# Shaping a minibinder for a SipL SPOCS domain protein

The target, a SipL SPOCS domain-containing protein from Clostridia: MDCRQSSCPGPPDASKQITIDHPLVIPEEKPPQECILDYFVEFKFTKTKVISTNVTVGDPPQQLQKVIVMGKAQIFVKYVGDTEEGDQPVHAAHFNVPFDALIEWPGGPPAGTPVCVCATAEHFQIDPLDERHLFKVLVVKLDVFKK

The starting binder, 88 residues long: GEENFDEEDFEDYEEAIEMLSSAIELITENDDLNKEIVIELFVFVFDDHAEVFEELGVDIEAFEEILEKLDADEIIDKMSDLAESLRR

The two are predicted to dock like this:
């Protein structure tokens, strides 16, 4: 199963929706923005692991397993700079936004079982708040697949 | 905020502090985690940002031994103190 990410294979074995809510700030070393041209996000995972809890859920009762997920959203923003020269140069800003999650998996596999995690941006919007502050909404679906 | 365009500048204190703070929130929101899992989550954070923690003089192995002696609430408090100290 390919764990790489822009679209996830079929139905997952477990999933969770998270929101990544950090504001983005264009650094002082770059020109302030006049116009946002384009943006995209890529997801990198740094840790994934199945863990057991001491909880049972459901009927019949099943042990509640969870999946630890840690990673980062790598956000790229392309914009027109507002410079004193008025030449409107195109600039880029890159942001690494860390995230983590615990994904519930009732009746999941034993702790330590290899899994694949896939991230899909279900909603991603960047709007300027002012010349350097960007409002971001990023809603991510994390899908887990047993290897 | 971010200093510049170069990706390599983002493996610094801000990324480590953010991940540590996020782990604290995650543990607080999930009250069914046993102490071993709480410690493992923080060990994952330490592993991802080992250079930052070593630069600050944190002996990760010694820290883990201390956490083993604490209950979960004490661990959360201690990790919150660490996160705050990194911001300074």
């Amino acid at each position: 199963m390919d764990c790489r990410q822009s679209s996830c294979p079929g139905p997952p074995d477990a999933s969770k929706q998270i929101t990544i809510d950090h504001p983005l700030v264009i650094p002082e070393e770059k020109p302030p923005q006049e116009c946002i041209l384009d943006y995209f996000v890529e997801f990198k995972f740094t840790k994934t692991k199945v863990i057991s809890t001491n909880v049972t859920v459901g009927d019949p009762p099943q042990q509640l397993q969870k999946v630890i997920v840690m990673g980062k959203a790598q956000i790229f923003v392309k914009y027109v700079g507002d410079t004193e020269e008025g030449d409107q140069p195109v600039h880029a800003a890159h942001f690494n936004v860390p995230f983590d999650a615990l994904i519930e998996w009732p009746g999941g596999p034993p702790a330590g079982t290899p899994v694949c995690v896939c991230a899909t941006a279900e909603h991603f919007q960047i709007d300027p708040l002012d010349e350097r502050h960007l409002f971001k909404v990023l809603v991510v679906k994390l899908d887990v697949f047993k290897k | 905020g971010e200093e510049n365009f170069d990706e390599e500048d983002f493996e610094d204190y801000e990324e480590a502090i953010e991940m540590l703070s996020s782990a604290i929130e995650l543990i607080t929101e999930n009250d069914d985690l046993n102490k071993e899992i709480v410690i493992e989550l923080f060990v994952f954070v330490f592993d991802d940002h080992a250079e930052v923690f070593e630069e600050l003089g944190v002996d990760i192995e010694a820290f883990e031994e201390i956490l083993e002696k604490l209950d979960a609430d004490e661990i959360i408090d201690k990790m919150s103190d660490l996160a705050e100290s990194l911001r300074r």

The site lay mostly on target strands, spanning T46 to S52, K66 to K72 and H94 to L102, with nearby loop residues such as H22 and V55. The binder met it with two helices and the loop between them. All structures and binding outcomes here were computed, and none was measured. Each round changed the binder and was compared with the baseline, the best design up to that point.

## Helix 1 and the target's edge

Round 1 tried F10Y, at a phenylalanine that rested against target H94 and N96. Its predicted effect on binding was unfavorable, and the baseline stood. The variant could not be placed reliably on the target, so no contacts explain what the added hydroxyl did.

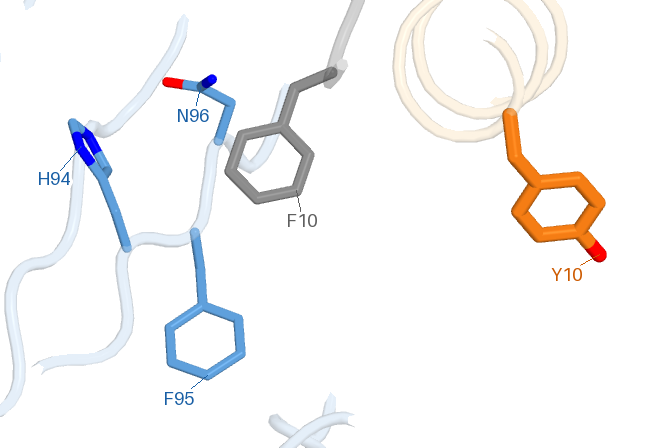
F10Y laid onto the earlier design's pose near target H94, F95 and N96, with the old side chain gray, the new one orange and target residues blue. Each close-up shows one of several predicted models, with close polar atoms joined by dashes; the text counts only contacts that most of the models share.

Round 2 tried E18I. The glutamate had hydrogen-bonded to target H22 and lain against both H22 and P98. The predicted interaction benefited greatly, and this became the baseline. Isoleucine gave up the hydrogen bond but still touched both rings, which probably suit a nonpolar neighbor better than a charged one. The pose also shifted, adding a hydrogen bond from binder E15 to target N96 and a salt bridge from binder E40 to target K47, so the gain may not have been purely local.

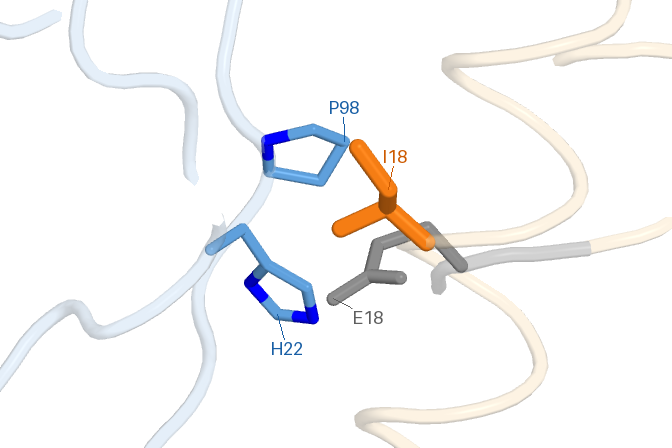
E18I beside target H22 and P98.

Round 3 tried E15D, shortening a glutamate that formed a salt bridge with target K72, hydrogen-bonded to N96 and touched P98. The result was a predicted decline in binding, and E15 stayed. In a shifted pose, aspartate kept only the P98 contact. It had the same charge but apparently lacked the reach.

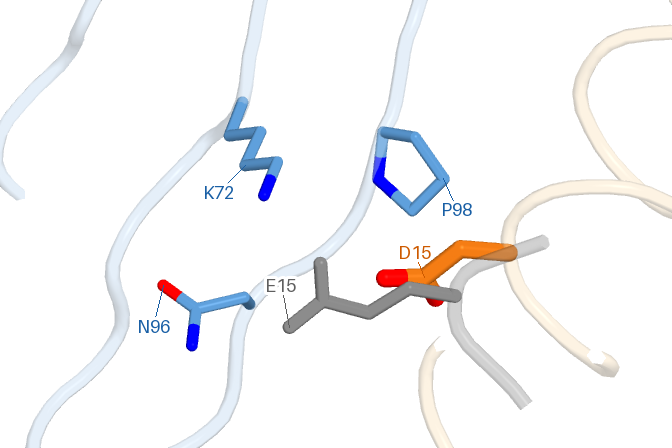
E15D with target K72, N96 and P98.

## Helix 2 and the loop after it

Round 4 tried V45A, at a valine that only grazed target M70. Predicted binding was lower, and the change was dropped. Alanine grazed M70 too, so the local contacts explain little. The pose moved, however, and the salt bridges from binder E40 to target K47 and binder D48 to target K72 disappeared.

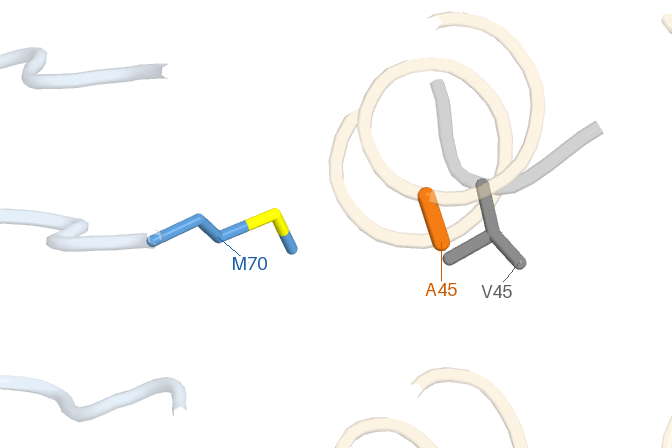
V45A next to target M70.

Round 5 tried H49Y, at a loop histidine in faint contact with target K72. Relative to the baseline, the modelled interaction was stronger, and the change was carried forward. Tyrosine brushed both K72 and P98. The pose shifted so that binder M19 gained contact with target F99 and D100, and binder F44 with target K49. Better seating may have been responsible, since the same two salt bridges were lost as in round 4.

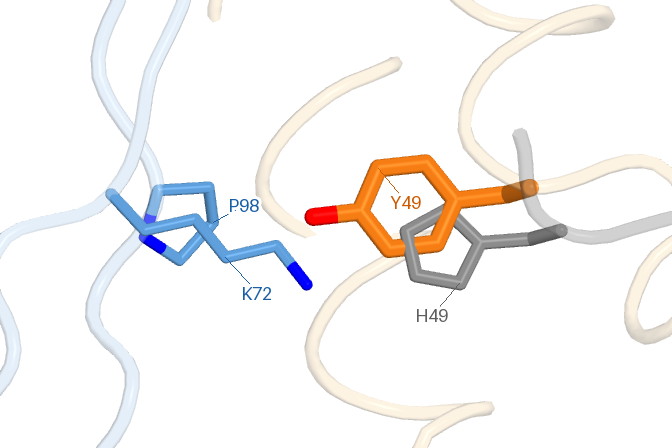
H49Y near target K72 and P98.

Round 6 tried D48L. The aspartate had hydrogen-bonded to target T46 and formed a salt bridge with K47. In the model, the change left the binder much worse at binding, and it was discarded. Leucine merely skimmed T46, and neighboring binder D47 lost its own salt bridge to target K47. This polar patch probably needed a partner able to accept a hydrogen bond and offset the lysine's charge.

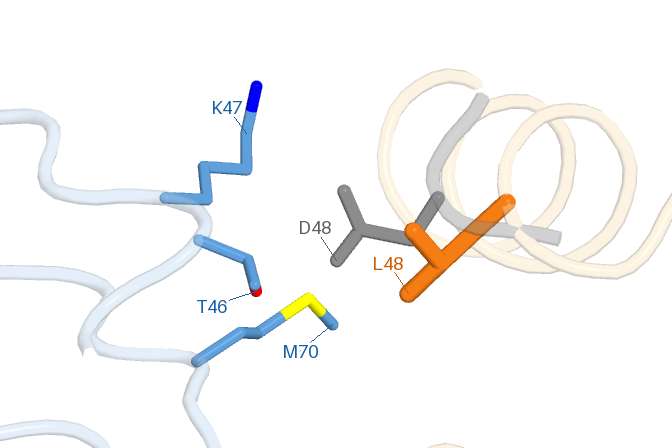
D48L with target T46, K47 and M70.

## The surface around target P98

Round 7 combined E15H+M19F+Y49W. Binder E15 had engaged target K72, N96 and P98; M19 had lain across M70 and P98 to D100; and Y49 had brushed K72 and P98. The computed effect was strongly unfavorable, and the baseline held. H15 hydrogen-bonded to the target's N96 backbone but missed K72, F19 lost target F99, and W49 settled against P98, which binder I18 no longer touched. The larger rings may have crowded this area, though no single change can be blamed.

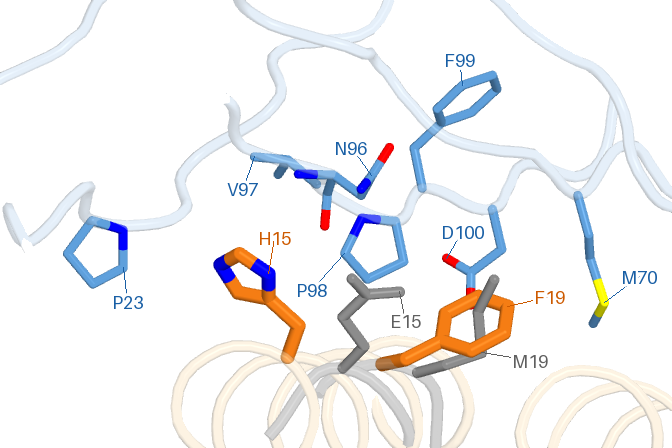
M19F and E15H with target P23, M70 and N96 through D100.

Round 8 combined F5L+E7T+E15Q. Of the old residues, only E15 consistently touched the target, at K72, N96 and P98. The predicted interaction was essentially unaffected, and the baseline was retained. L5 grazed target H94, and T7 made no lasting contact. Q15 lost N96 but still touched P98 and hydrogen-bonded to K72. Reaching that lysine with a polar group may therefore matter more than carrying a charge, although the companion changes leave this uncertain.

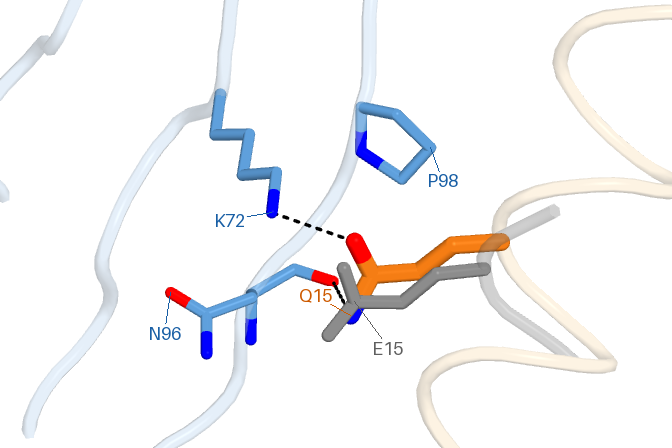
E15Q with target K72, N96 and P98.

Round 9 combined F10W+I18H+Y49F. By then binder F10 had no persistent target contact, while I18 touched target H22 and P98, and Y49 brushed K72 and P98. Together the changes brought a decline in predicted binding and were set aside. W10 found no regular partner, H18 kept only H22, F49 rested on P98, and binder E15 lost its salt bridge to target K72. The result was consistent with a nonpolar preference at position 18 but did not isolate it.

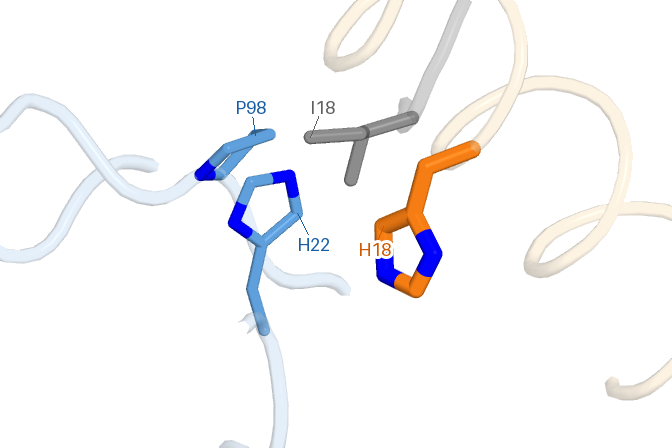
I18H beside target H22 and P98.

## The strands beneath helix 2

Round 10 tried E40A, at a glutamate that lay along target K49 and formed a salt bridge with it. Computed binding was lower, so E40 remained. Alanine made no lasting contact, and losing both the charge pair and the side-chain packing was the likely cost.

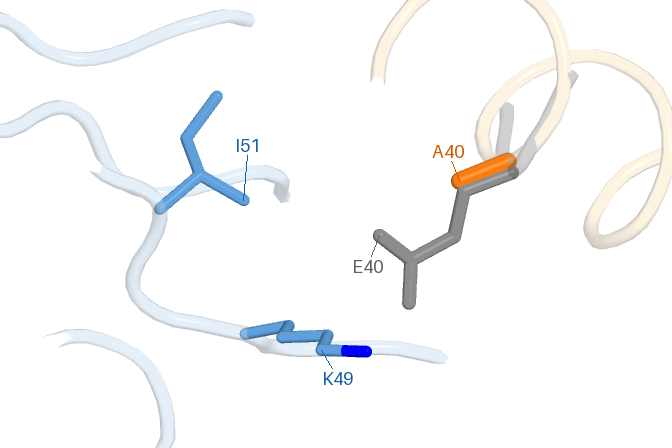
E40A near target K49 and I51.

Round 11 combined D9E+V45A+D48Q. Binder D9 had no regular target partner, V45 now rested against target M70, and D48 engaged T46 and K47. The predicted interaction was far weaker than the baseline's, and none of the changes was kept. E9 remained unengaged, and A45 only skimmed M70. Q48 preserved the T46 hydrogen bond but not the K47 salt bridge. The missing charge plausibly contributed, but V45A had already been unfavorable alone.

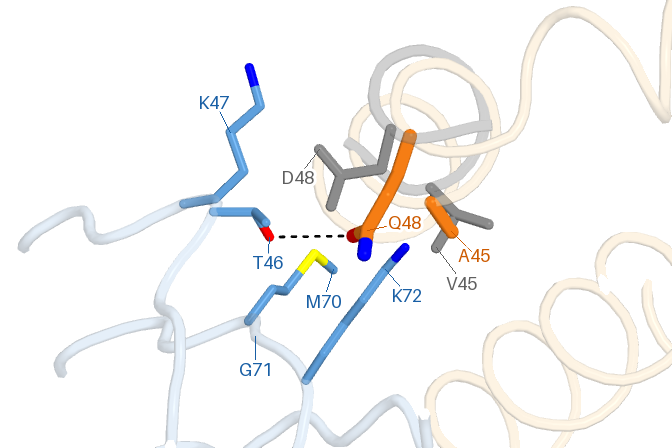
D48Q and V45A with target T46, K47, M70, G71 and K72.

Round 12 tried F44E. The phenylalanine had covered target I68 and M70 and touched K47 and K49. In the model, the variant appeared much worse at binding, and F44 stayed. Glutamate formed salt bridges with both lysines and still touched M70, but it lost I68. Exposed charge pairs compete with water, and these apparently could not replace a ring buried against nonpolar side chains.

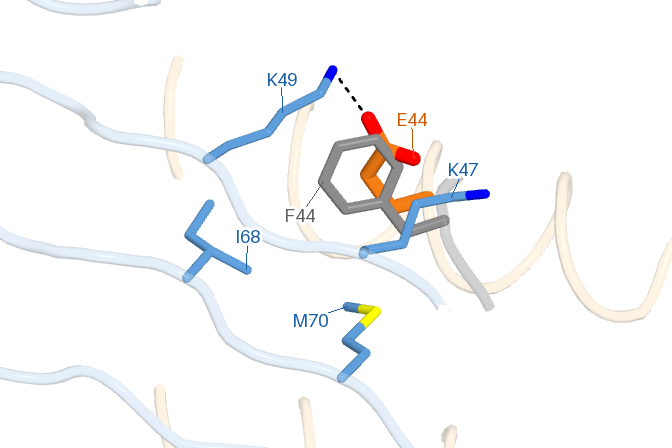
F44E among target K47, K49, I68 and M70.

Round 13 tried D48V, again replacing the binder's link to target T46 and K47. The predicted effect was strongly unfavorable, and the baseline was unchanged. Valine hardly reached T46, and binder D47 again lost its hold on target K47. Two nonpolar side chains of different sizes had now fared alike, which pointed to the missing carboxylate as the cause.

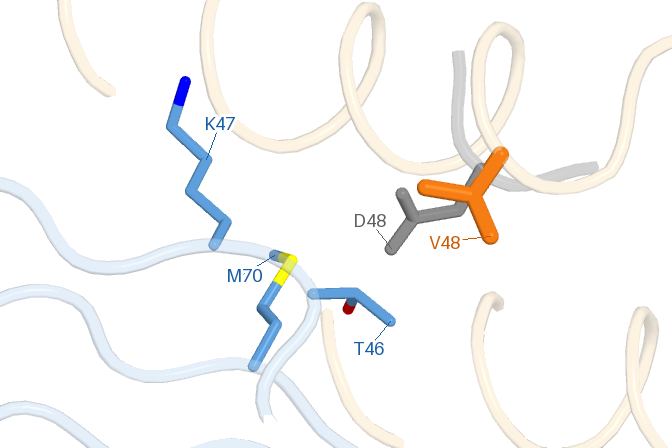
D48V with target T46, K47 and M70.

## Both helices and the central strands

Round 14 tried E15L, at the glutamate that engaged target K72, N96 and P98. The modelled interaction suffered, and E15 was retained. Leucine touched N96 and P98 but made neither the salt bridge nor the hydrogen bond. Together with the aspartate, histidine and glutamine variants, this suggested a need for both length and a polar tip that reaches K72.

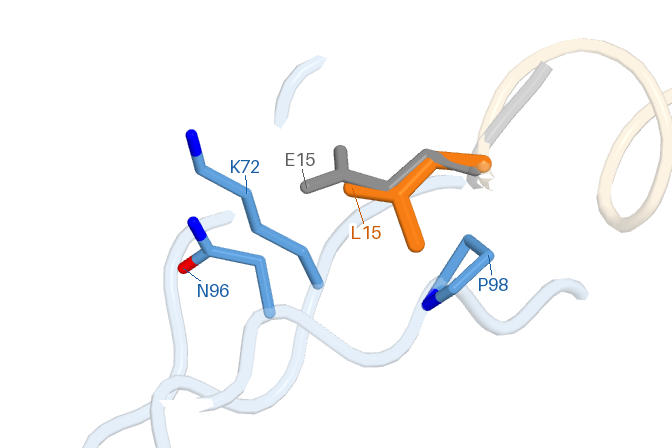
E15L with target K72, N96 and P98.

Round 15 combined E2L+F5Y+L41Q. Binder E2 and F5 had no stable target contacts, whereas L41 leaned on target I68. Predicted binding declined sharply, and the set was dropped. L2 and Y5 stayed unengaged, while Q41 exchanged I68 for a hydrogen bond to target D100. Lost nonpolar packing was the most plausible cause, although L41Q was not tested alone.

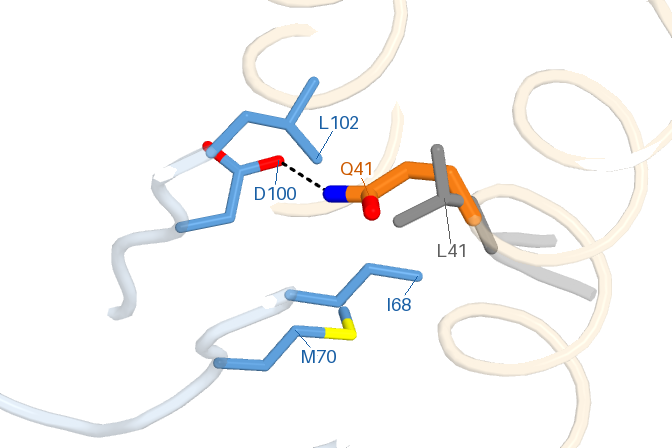
L41Q with target I68, M70, D100 and L102.

Round 16 combined M19L+A23T+T28S. Binder M19 had touched target M70 and P98 to D100, A23 had made a backbone hydrogen bond to D100, and T28 had no consistent partner. Predicted binding was higher, and this became the baseline. L19 kept P98 to D100 while releasing M70, T23 hydrogen-bonded to D100, and S28 stayed unengaged. Threonine's hydroxyl may suit that aspartate, but the contacts do not clearly explain the gain, and the credit belongs to the set.

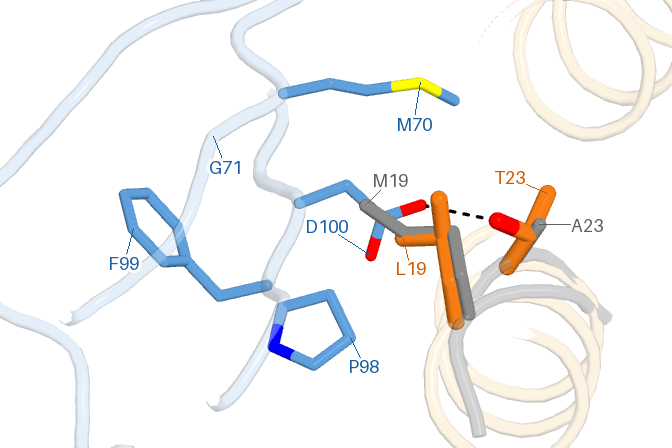
M19L and A23T with target M70, G71, P98, F99 and D100.

## The whole interface

The best design overall carried E18I+M19L+A23T+T28S+H49Y. Its interface was modelled with confidence, and it was predicted to bind far better than the starting design.

Its sequence: GEENFDEEDFEDYEEAIILLSSTIELISENDDLNKEIVIELFVFVFDDYAEVFEELGVDIEAFEEILEKLDADEIIDKMSDLAESLRR

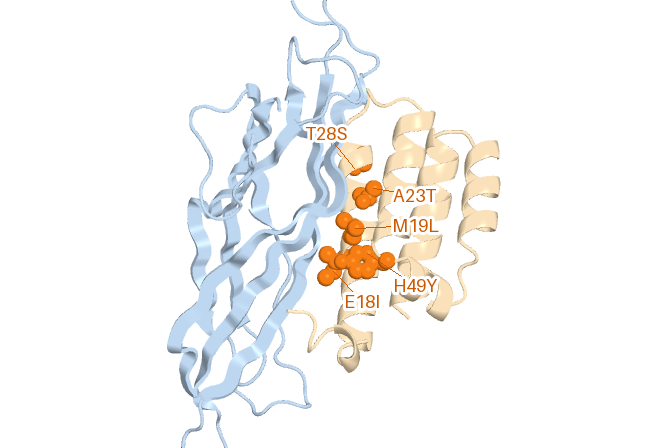
The final complex, with the target pale blue, the binder pale orange and the side chains that differ from the start as orange spheres.

The predictions favored nonpolar side chains over the target's nonpolar surfaces: isoleucine at binder position 18 against H22 and P98, phenylalanine at 44 over I68 and M70, and probably leucine at 41 against I68. Valine was preferred to alanine at 45, and tyrosine to histidine at 49. Binder L19 and T23 suited the target's P98 to D100 stretch, though only as part of a combination. Binder S22, L26, N30, D32, L33 and I37 also contributed contacts but were never varied.

Around that core, the predictions favored polar partners for the target's lysines: aspartate at binder position 48 for T46 and K47, glutamate at 40 for K49, and glutamate, or possibly glutamine, at 15 for K72. They argued against shortening the side chains at 15 or 40, making 15 or 48 nonpolar, and trading the ring at 44 for a charge, even one that formed new salt bridges.